# Nanobody mutations against 4-hydroxyphenylacetate 3-monooxygenase reductase component

The target is the 4-hydroxyphenylacetate 3-monooxygenase reductase component: MPVLDPKQLAFRNAMAHMTAAVNVITSNGPAGRCGITATAVCSVTDSPPTLMVCVNRNSALNPVFKGNGQLCINVLGGEHEDVARHFAGMTGVAMDQRFGLHPWRDGRQALPVLEDALASLQGRITEVQEIGTHSVMLVELDEISVREQGDSLVYFSRCFHRLQHPCPAA

The starting nanobody, numbered sequentially: DVQLVESGGGVVQPGGSLRLSCVASGYTSEIYYMGWYRQAPGKEREKVAHIGRNGPDSYADSAKGRFTISRDESKNTVYLQMNSLRPEDTAAYYCRAIEADDFGFYWGQGTLVTVSS

Backbone model:
């Protein structure tokens, strides 16, 4: 067994304290239809609107995203913990069946889009950089939809939490 | 990376018992869930049982009351105790792990269980 690196352990524990929005990243195209629950999504710039997402290189879906060259980030609302669990593989539901358990629509170029997501961000992968165990994918966004109201689903301390909306007024 | 190695499969008579083991190695400190899946010839792989940090999480309907999943943290090992085995339990049994940090999946190579007279 490899010896555990104390710095790697400290890093994982620190990231567990960094509260993050929960997303389902979906794709479709020549390599097939898929989706994966993820928190490693970050805004890069709005000129043009660009995100980055990080996908584990050992995931069977990593080459699917790369082969399709496009994806949708579906920002989950507080009511979507079951969606998050399905696409994280926690429920044992097969990939194709997961898309039948909630209302999904075809977006641009048949990207799966969650109909009641807090936001959906559809785009093209413009650059991929391999760093350690992950691929960093830059995604230039072509279509953005935002729901006006809803609770957020967040991940903190390795648990899902529902964050209530609206924020109290001053 | 995490590696998973299954053992304990074999041939058993209907009504018999088997205990499967799955030993995890590599970077295992934040495994969220472990579980057993099975695949009969010509069929899709299906969940049998999952176990999380707080003990058994869920069982497939076909496994309830007959199979027990358990974990030995000191040996990084997950077990599936299979009792009252039936011919329809014949399948390759696979161990799976899900890590908490990015929900990555890891599969073992499988162990064959055959239930026949």
């Amino acid at each position: 067994m490899p010896v555990l690196d104390p710095k790697q352990l400290a890093f994982r524990n620190a990231m567990a304290h960094m509260t993050a929005a929960v997303n389902v990243i979906t794709s479709n195209g020549p390599a097939g239809r898929c989706g994966i629950t993820a928190t490693a999504v970050c805004s890069v710039t709005d000129s043009p609107p660009t995100l980055m997402v990080c996908v584990n290189r050992n995931s069977a879906l990593n080459p699917v995203f790369k082969g399709n060259g496009q994806l949708c980030i579906n920002v989950l609302g507080g009511e979507h913990e079951d969606v998050a669990r399905h696409f994280a593989g926690m429920t044992g539901v097969a990939m194709d069946q997961r898309f039948g358990l909630h209302p999904w629509r075809d977006g641009r170029q048949a990207l799966p889009v969650l109909e009641d997501a807090l936001a959906s961000l559809q785009g093209r992968i413009t650059e991929v950089q391999e760093i350690g165990t992950h691929s960093v994918m830059l995604v230039e966004l072509d279509e953005i939809s935002v729901r006006e109201q809803g609770d957020s689903l967040v991940y903190f301390s390795r648990c899902f939490h529902r964050l209530q909306h609206p924020c109290p007024a001053a | 990376d995490v590696q998973l190695v299954e053992s304990g499969g074999g041939v058993v008579q209907p009504g018999g018992s088997l205990r499967l083991s799955c030993v995890a190695s590599g970077y295992t400190s934040e495994i969220y869930y472990m579980g057993w899946y099975r695949q009969a010839p010509g069929k899709e792989r299906e969940k049998v049982a999952h176990i999380g940090r707080n003990g058994p999480d869920s069982y497939a309907d076909s496994a309830k009351g007959r199979f027990t999943i358990s974990r030995d943290e000191s040996k990084n090992t997950v077990y599936l105790q299979m009792n009252s085995l039936r011919p329809e339990d014949t399948a390759a049994y696979y161990c799976r792990a899900i890590e908490a940090d990015d929900f990555g999946f890891y599969w073992g190579q499988g162990t064959l269980v055959t239930v026949s007279s």

All structures and outcomes here are computed predictions, and none is a laboratory measurement.

## E30P/F103W

E30P/F103W is predicted to be harmful. Binder E30 forms a salt bridge with target R158, while binder F103 nestles against target T37, A88, M90, Y155 and F160. Proline removes the charge and tryptophan may be too large, but the mutant cannot be placed reliably.

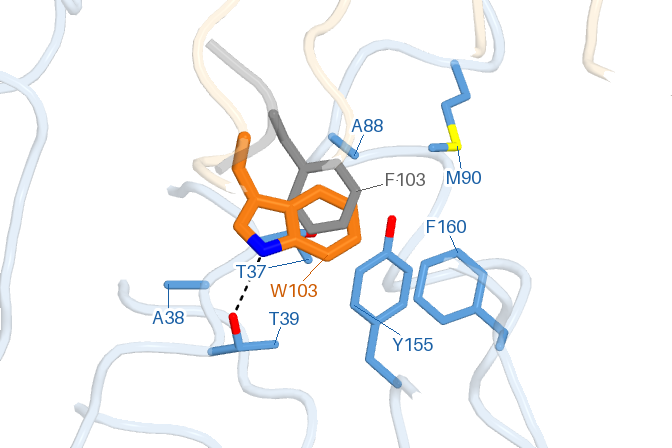
F103W near target T37, M90, Y155 and F160, with the old side chain gray, the new one orange and target residues blue. These views use one predicted model apiece and draw its polar contacts as dashes; the text goes by what most predictions agree on, which may be fewer bonds.

## I98G/A100H

The prediction for I98G/A100H is also harmful. Binder I98 rests on target G89, and binder A100 lies against target R158 while its backbone hydrogen-bonds to target Y155. No dependable pose emerges; glycine may loosen CDR3, or histidine may crowd it.

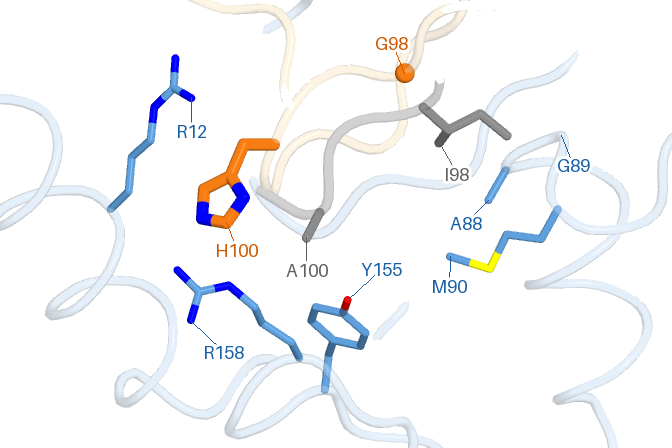
I98G/A100H beside target G89, Y155 and R158.

## Y32F/D101T

Y32F/D101T comes out as harmful, with an uncertain pose. Binder Y32, which touches target M90, loses only a hydroxyl. Binder D101 loses the charge that pairs with target R12 and R158, plausibly the greater cost, though neither mutation is tested alone.

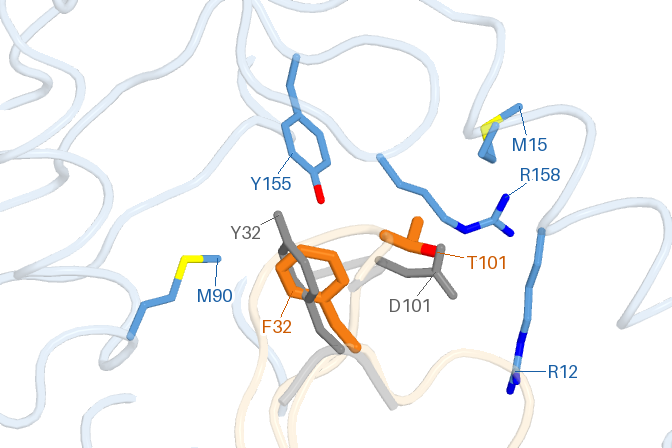
Y32F/D101T with target R12, M90 and R158.

## G26W/E30D

G26W/E30D is predicted to be harmless but brings no gain, so it is not kept. Binder W26 settles against target L4, while binder Y27 leaves target L4 and R12. The shorter binder D30 still touches target R158, without the salt bridge. These gains and losses may cancel.

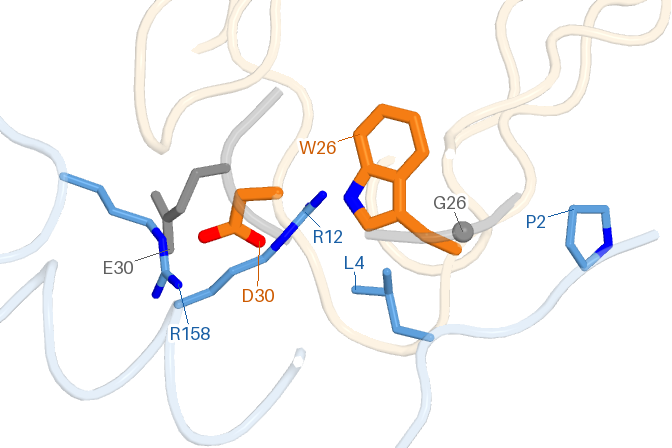
G26W/E30D near target L4, R12 and R158, with the old binder laid onto the new pose.

## E30D/H50D/F103W

Together, E30D/H50D/F103W are predicted to be harmful, and the pose is unresolved. Since E30D is tolerated alongside G26W, suspicion falls on enlarging binder F103 or replacing binder H50, which hydrogen-bonds to the backbone of target M90.

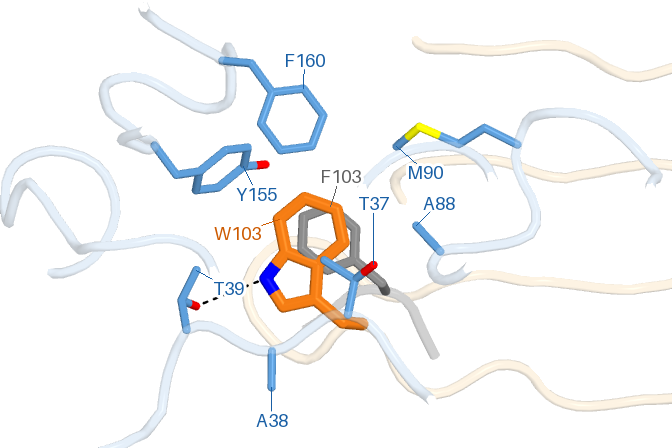
F103W among target T37, A88, M90, Y155 and F160.

## R96Y/I98H/F103I

Harm is also predicted for R96Y/I98H/F103I. Beforehand, binder R96 grazes target G89 and binder I98 sits against it. Isoleucine may not fill the space of binder F103's ring, but without a trustworthy pose the cause stays open.

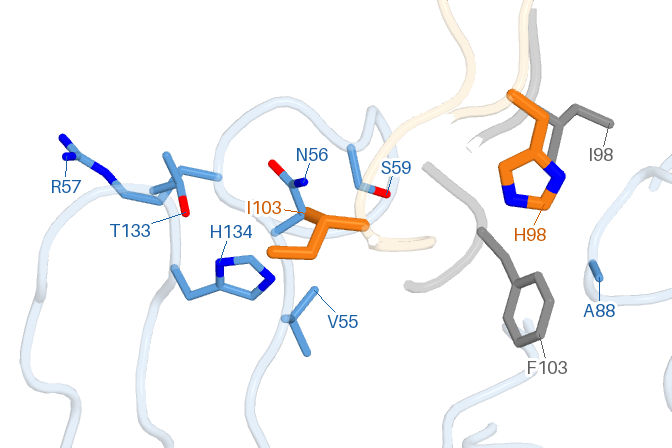
F103I and I98H, with the mutant laid onto the earlier pose, near target N56, A88 and H134.

## Y27I/G104V

Y27I/G104V is predicted to be helpful and replaces the starting nanobody as the best design so far. Binder V104 reaches target N56, N58 and S59, where glycine made no steady contact, while binder I27 gives up tyrosine's contacts with target L4 and R12. In the shifted pose, binder R53 hydrogen-bonds to the backbone of target R158 and binder Y32 leaves target M90. Valine's added packing may outweigh the losses.

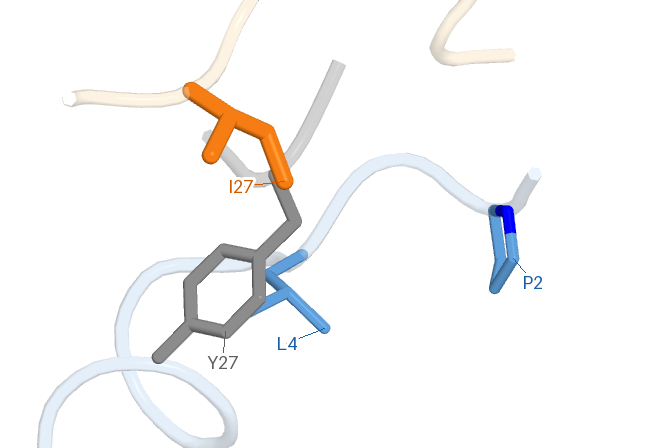
Y27I near target P2 and L4, with the old binder laid onto the new pose.

## Y33W/V104F

Y33W/V104F is predicted to be very harmful, leaving no reliable pose. Binder Y33 lies on target M90, and binder V104 on target N56, N58 and S59. Both replacements are larger, suggesting limited room at one or both sites.

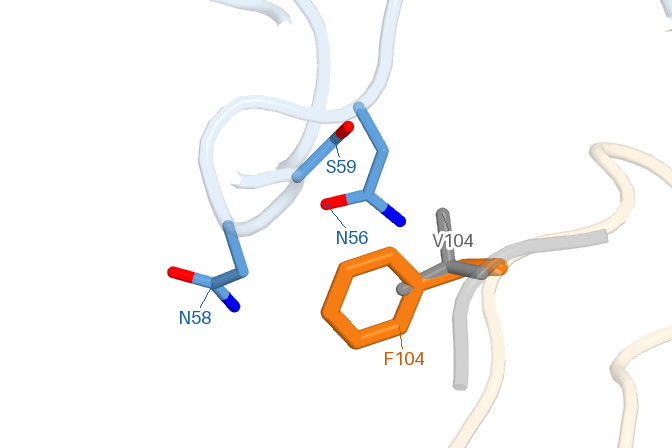
V104F beside target N56, N58 and S59.

## S29P/A100P

Predicted to be helpful, S29P/A100P is carried forward. Binder P29 meets target L9, whereas serine had no steady partner. Binder P100 retains alanine's contacts with target Y155 and R158. The pose moves: binder T28 hydrogen-bonds to target R12, binder D57 pairs with target R85, and binder Y106 touches target N58. Binder K47 and H50 lose some packing, and binder D101 loses its salt bridge to target R12. The prolines may help by stiffening their loops.

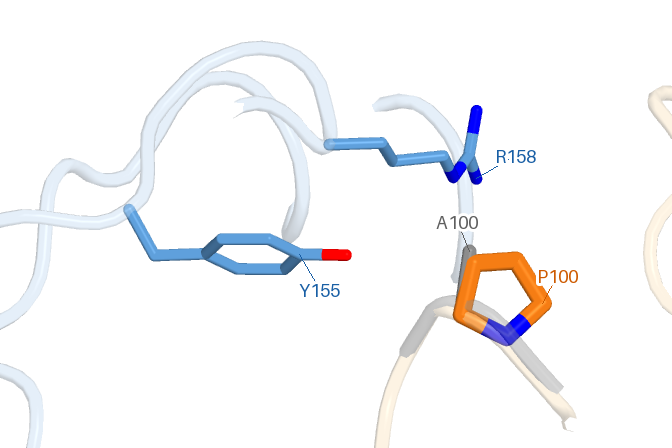
A100P with target Y155 and R158.

## G26S/P100S

G26S/P100S is harmful in the prediction. Binder S100 keeps proline's contacts, and binder position 26 still only brushes the target's N-terminal region. However, the pose shifts, parting binder T28 from target R12 and binder Y106 from target N58, so the cost may be indirect.

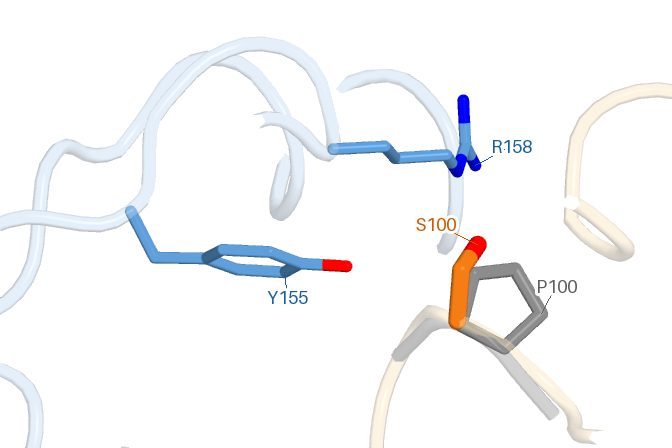
P100S with target Y155 and R158.

## Y32W/P100E/D102K

The mutant Y32W/P100E/D102K is predicted to be very harmful and has no clear placement. Binder Y32 and P100 both lie against target R158, where larger residues may not fit. Binder D102 hydrogen-bonds to target N56 and H134, a role that long, positive lysine is unlikely to reproduce.

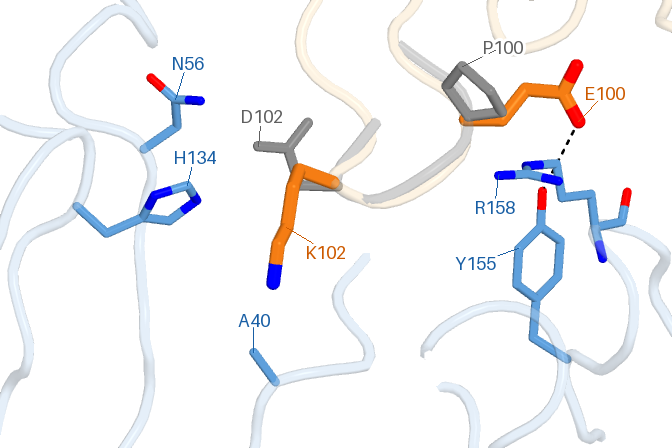
D102K and P100E near target N56, H134, Y155 and R158.

## Y32I/Y33L/P100A

Y32I/Y33L/P100A is predicted to be very helpful and becomes the best design so far. Binder position 32 switches from target R158 to target M90, which position 33 continues to touch; two aliphatic side chains plausibly suit this methionine. Binder A100 keeps proline's contacts, so proline is not required there.

As the pose shifts, binder I27 makes a backbone-to-backbone hydrogen bond with target L4, and binder L4 and T28 meet target M1. Binder T28, V104 and Y106 release target R12, S59 and N58, respectively. No single mutation can be credited.

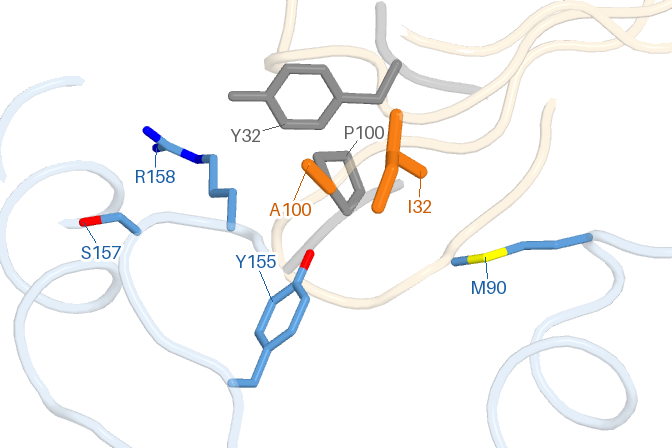
P100A and Y32I with target M90, Y155 and R158.

## P29D/R53Q

The predicted effect of P29D/R53Q is very harmful. Binder P29 touches target P2, L4 and R12, but aspartate keeps only R12. Binder Q53 loses arginine's hydrogen bond and packing with target R158. Although binder T28 regains target R12, the recently gained contacts with target M1 and L4 disappear, perhaps because CDR1 loses its shape.

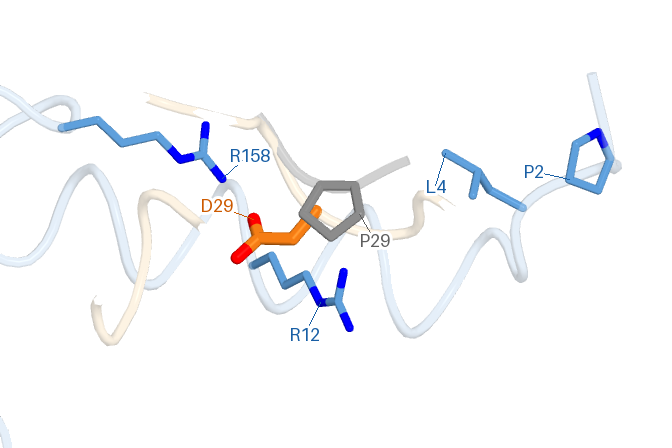
P29D near target P2, L4 and R12.

## P29L/I32N

P29L/I32N is likewise predicted to be very harmful. Neither new residue holds a steady contact, and the same contacts with target M1 and L4 vanish as the pose moves. New packing by binder I31, K47 and H50 does not compensate. Proline's shape may matter more than hydrophobicity at binder position 29, and polar asparagine probably suits target M90 poorly.

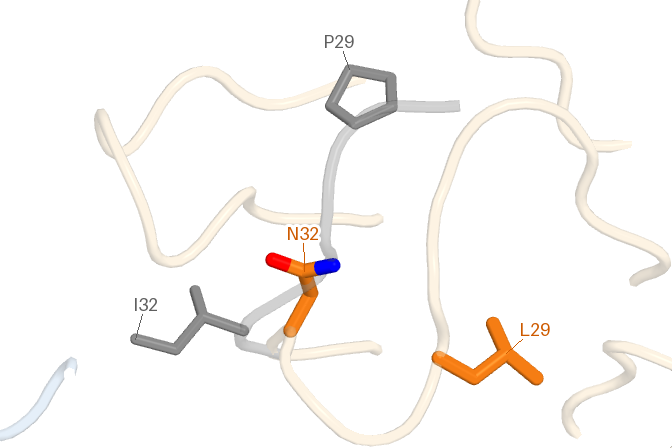
P29L/I32N, with the old binder laid onto the new pose and no target residue close enough to draw.

## E30K/L33D

E30K/L33D is predicted to be harmful. Binder K30 and D33 still touch target R158 and M90, respectively, but put a positive charge beside arginine and a negative one against a nonpolar side chain. Binder R53 leaves target R158, and binder D57 loses its salt bridge to target R85. These changes apparently outweigh new packing by binder K47 and F105.

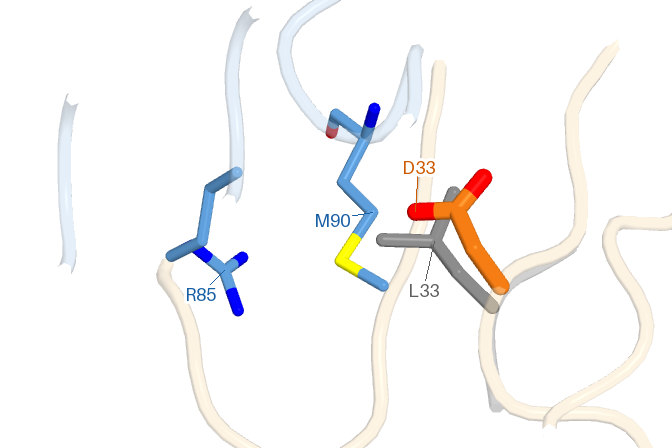
L33D near target R85 and M90.

## Y27I/S29P/Y32I/Y33L/G104V

The best design overall is predicted to be far better than the start, with a confidently modelled interface: DVQLVESGGGVVQPGGSLRLSCVASGITPEIILMGWYRQAPGKEREKVAHIGRNGPDSYADSAKGRFTISRDESKNTVYLQMNSLRPEDTAAYYCRAIEADDFVFYWGQGTLVTVSS

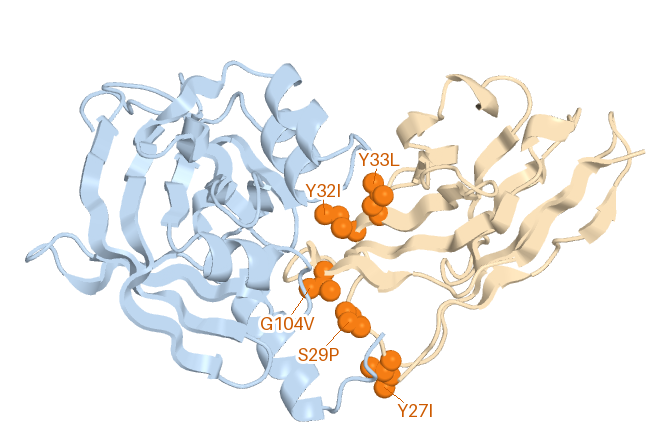
The final complex, with the target pale blue, the binder pale orange and side chains that differ from the start as orange spheres.

## What the predictions favor

In CDR3, the predictions favor binder F103 against the hydrophobic patch around target M90, Y155 and F160. Acidic binder E99 and D101 pair with target R12, D101 also with target R158, and binder D102 hydrogen-bonds to target N56 and H134. Compact residues suit binder positions 100 and 104.

In CDR1, they favor binder P29 beside the target's N-terminus, and aliphatic binder I32 and L33, which join binder I98 on target M90. In CDR2, binder H50 and R53 hydrogen-bond to the target backbone, and binder D57 pairs with target R85.

They disfavor mutants that replace binder P29 or F103, add bulk at 100, put an aromatic ring at 104, remove the acids at 101 or 102, or place small polar residues at 32 or 33. Because every mutant combines mutations, these preferences at single positions remain inferences.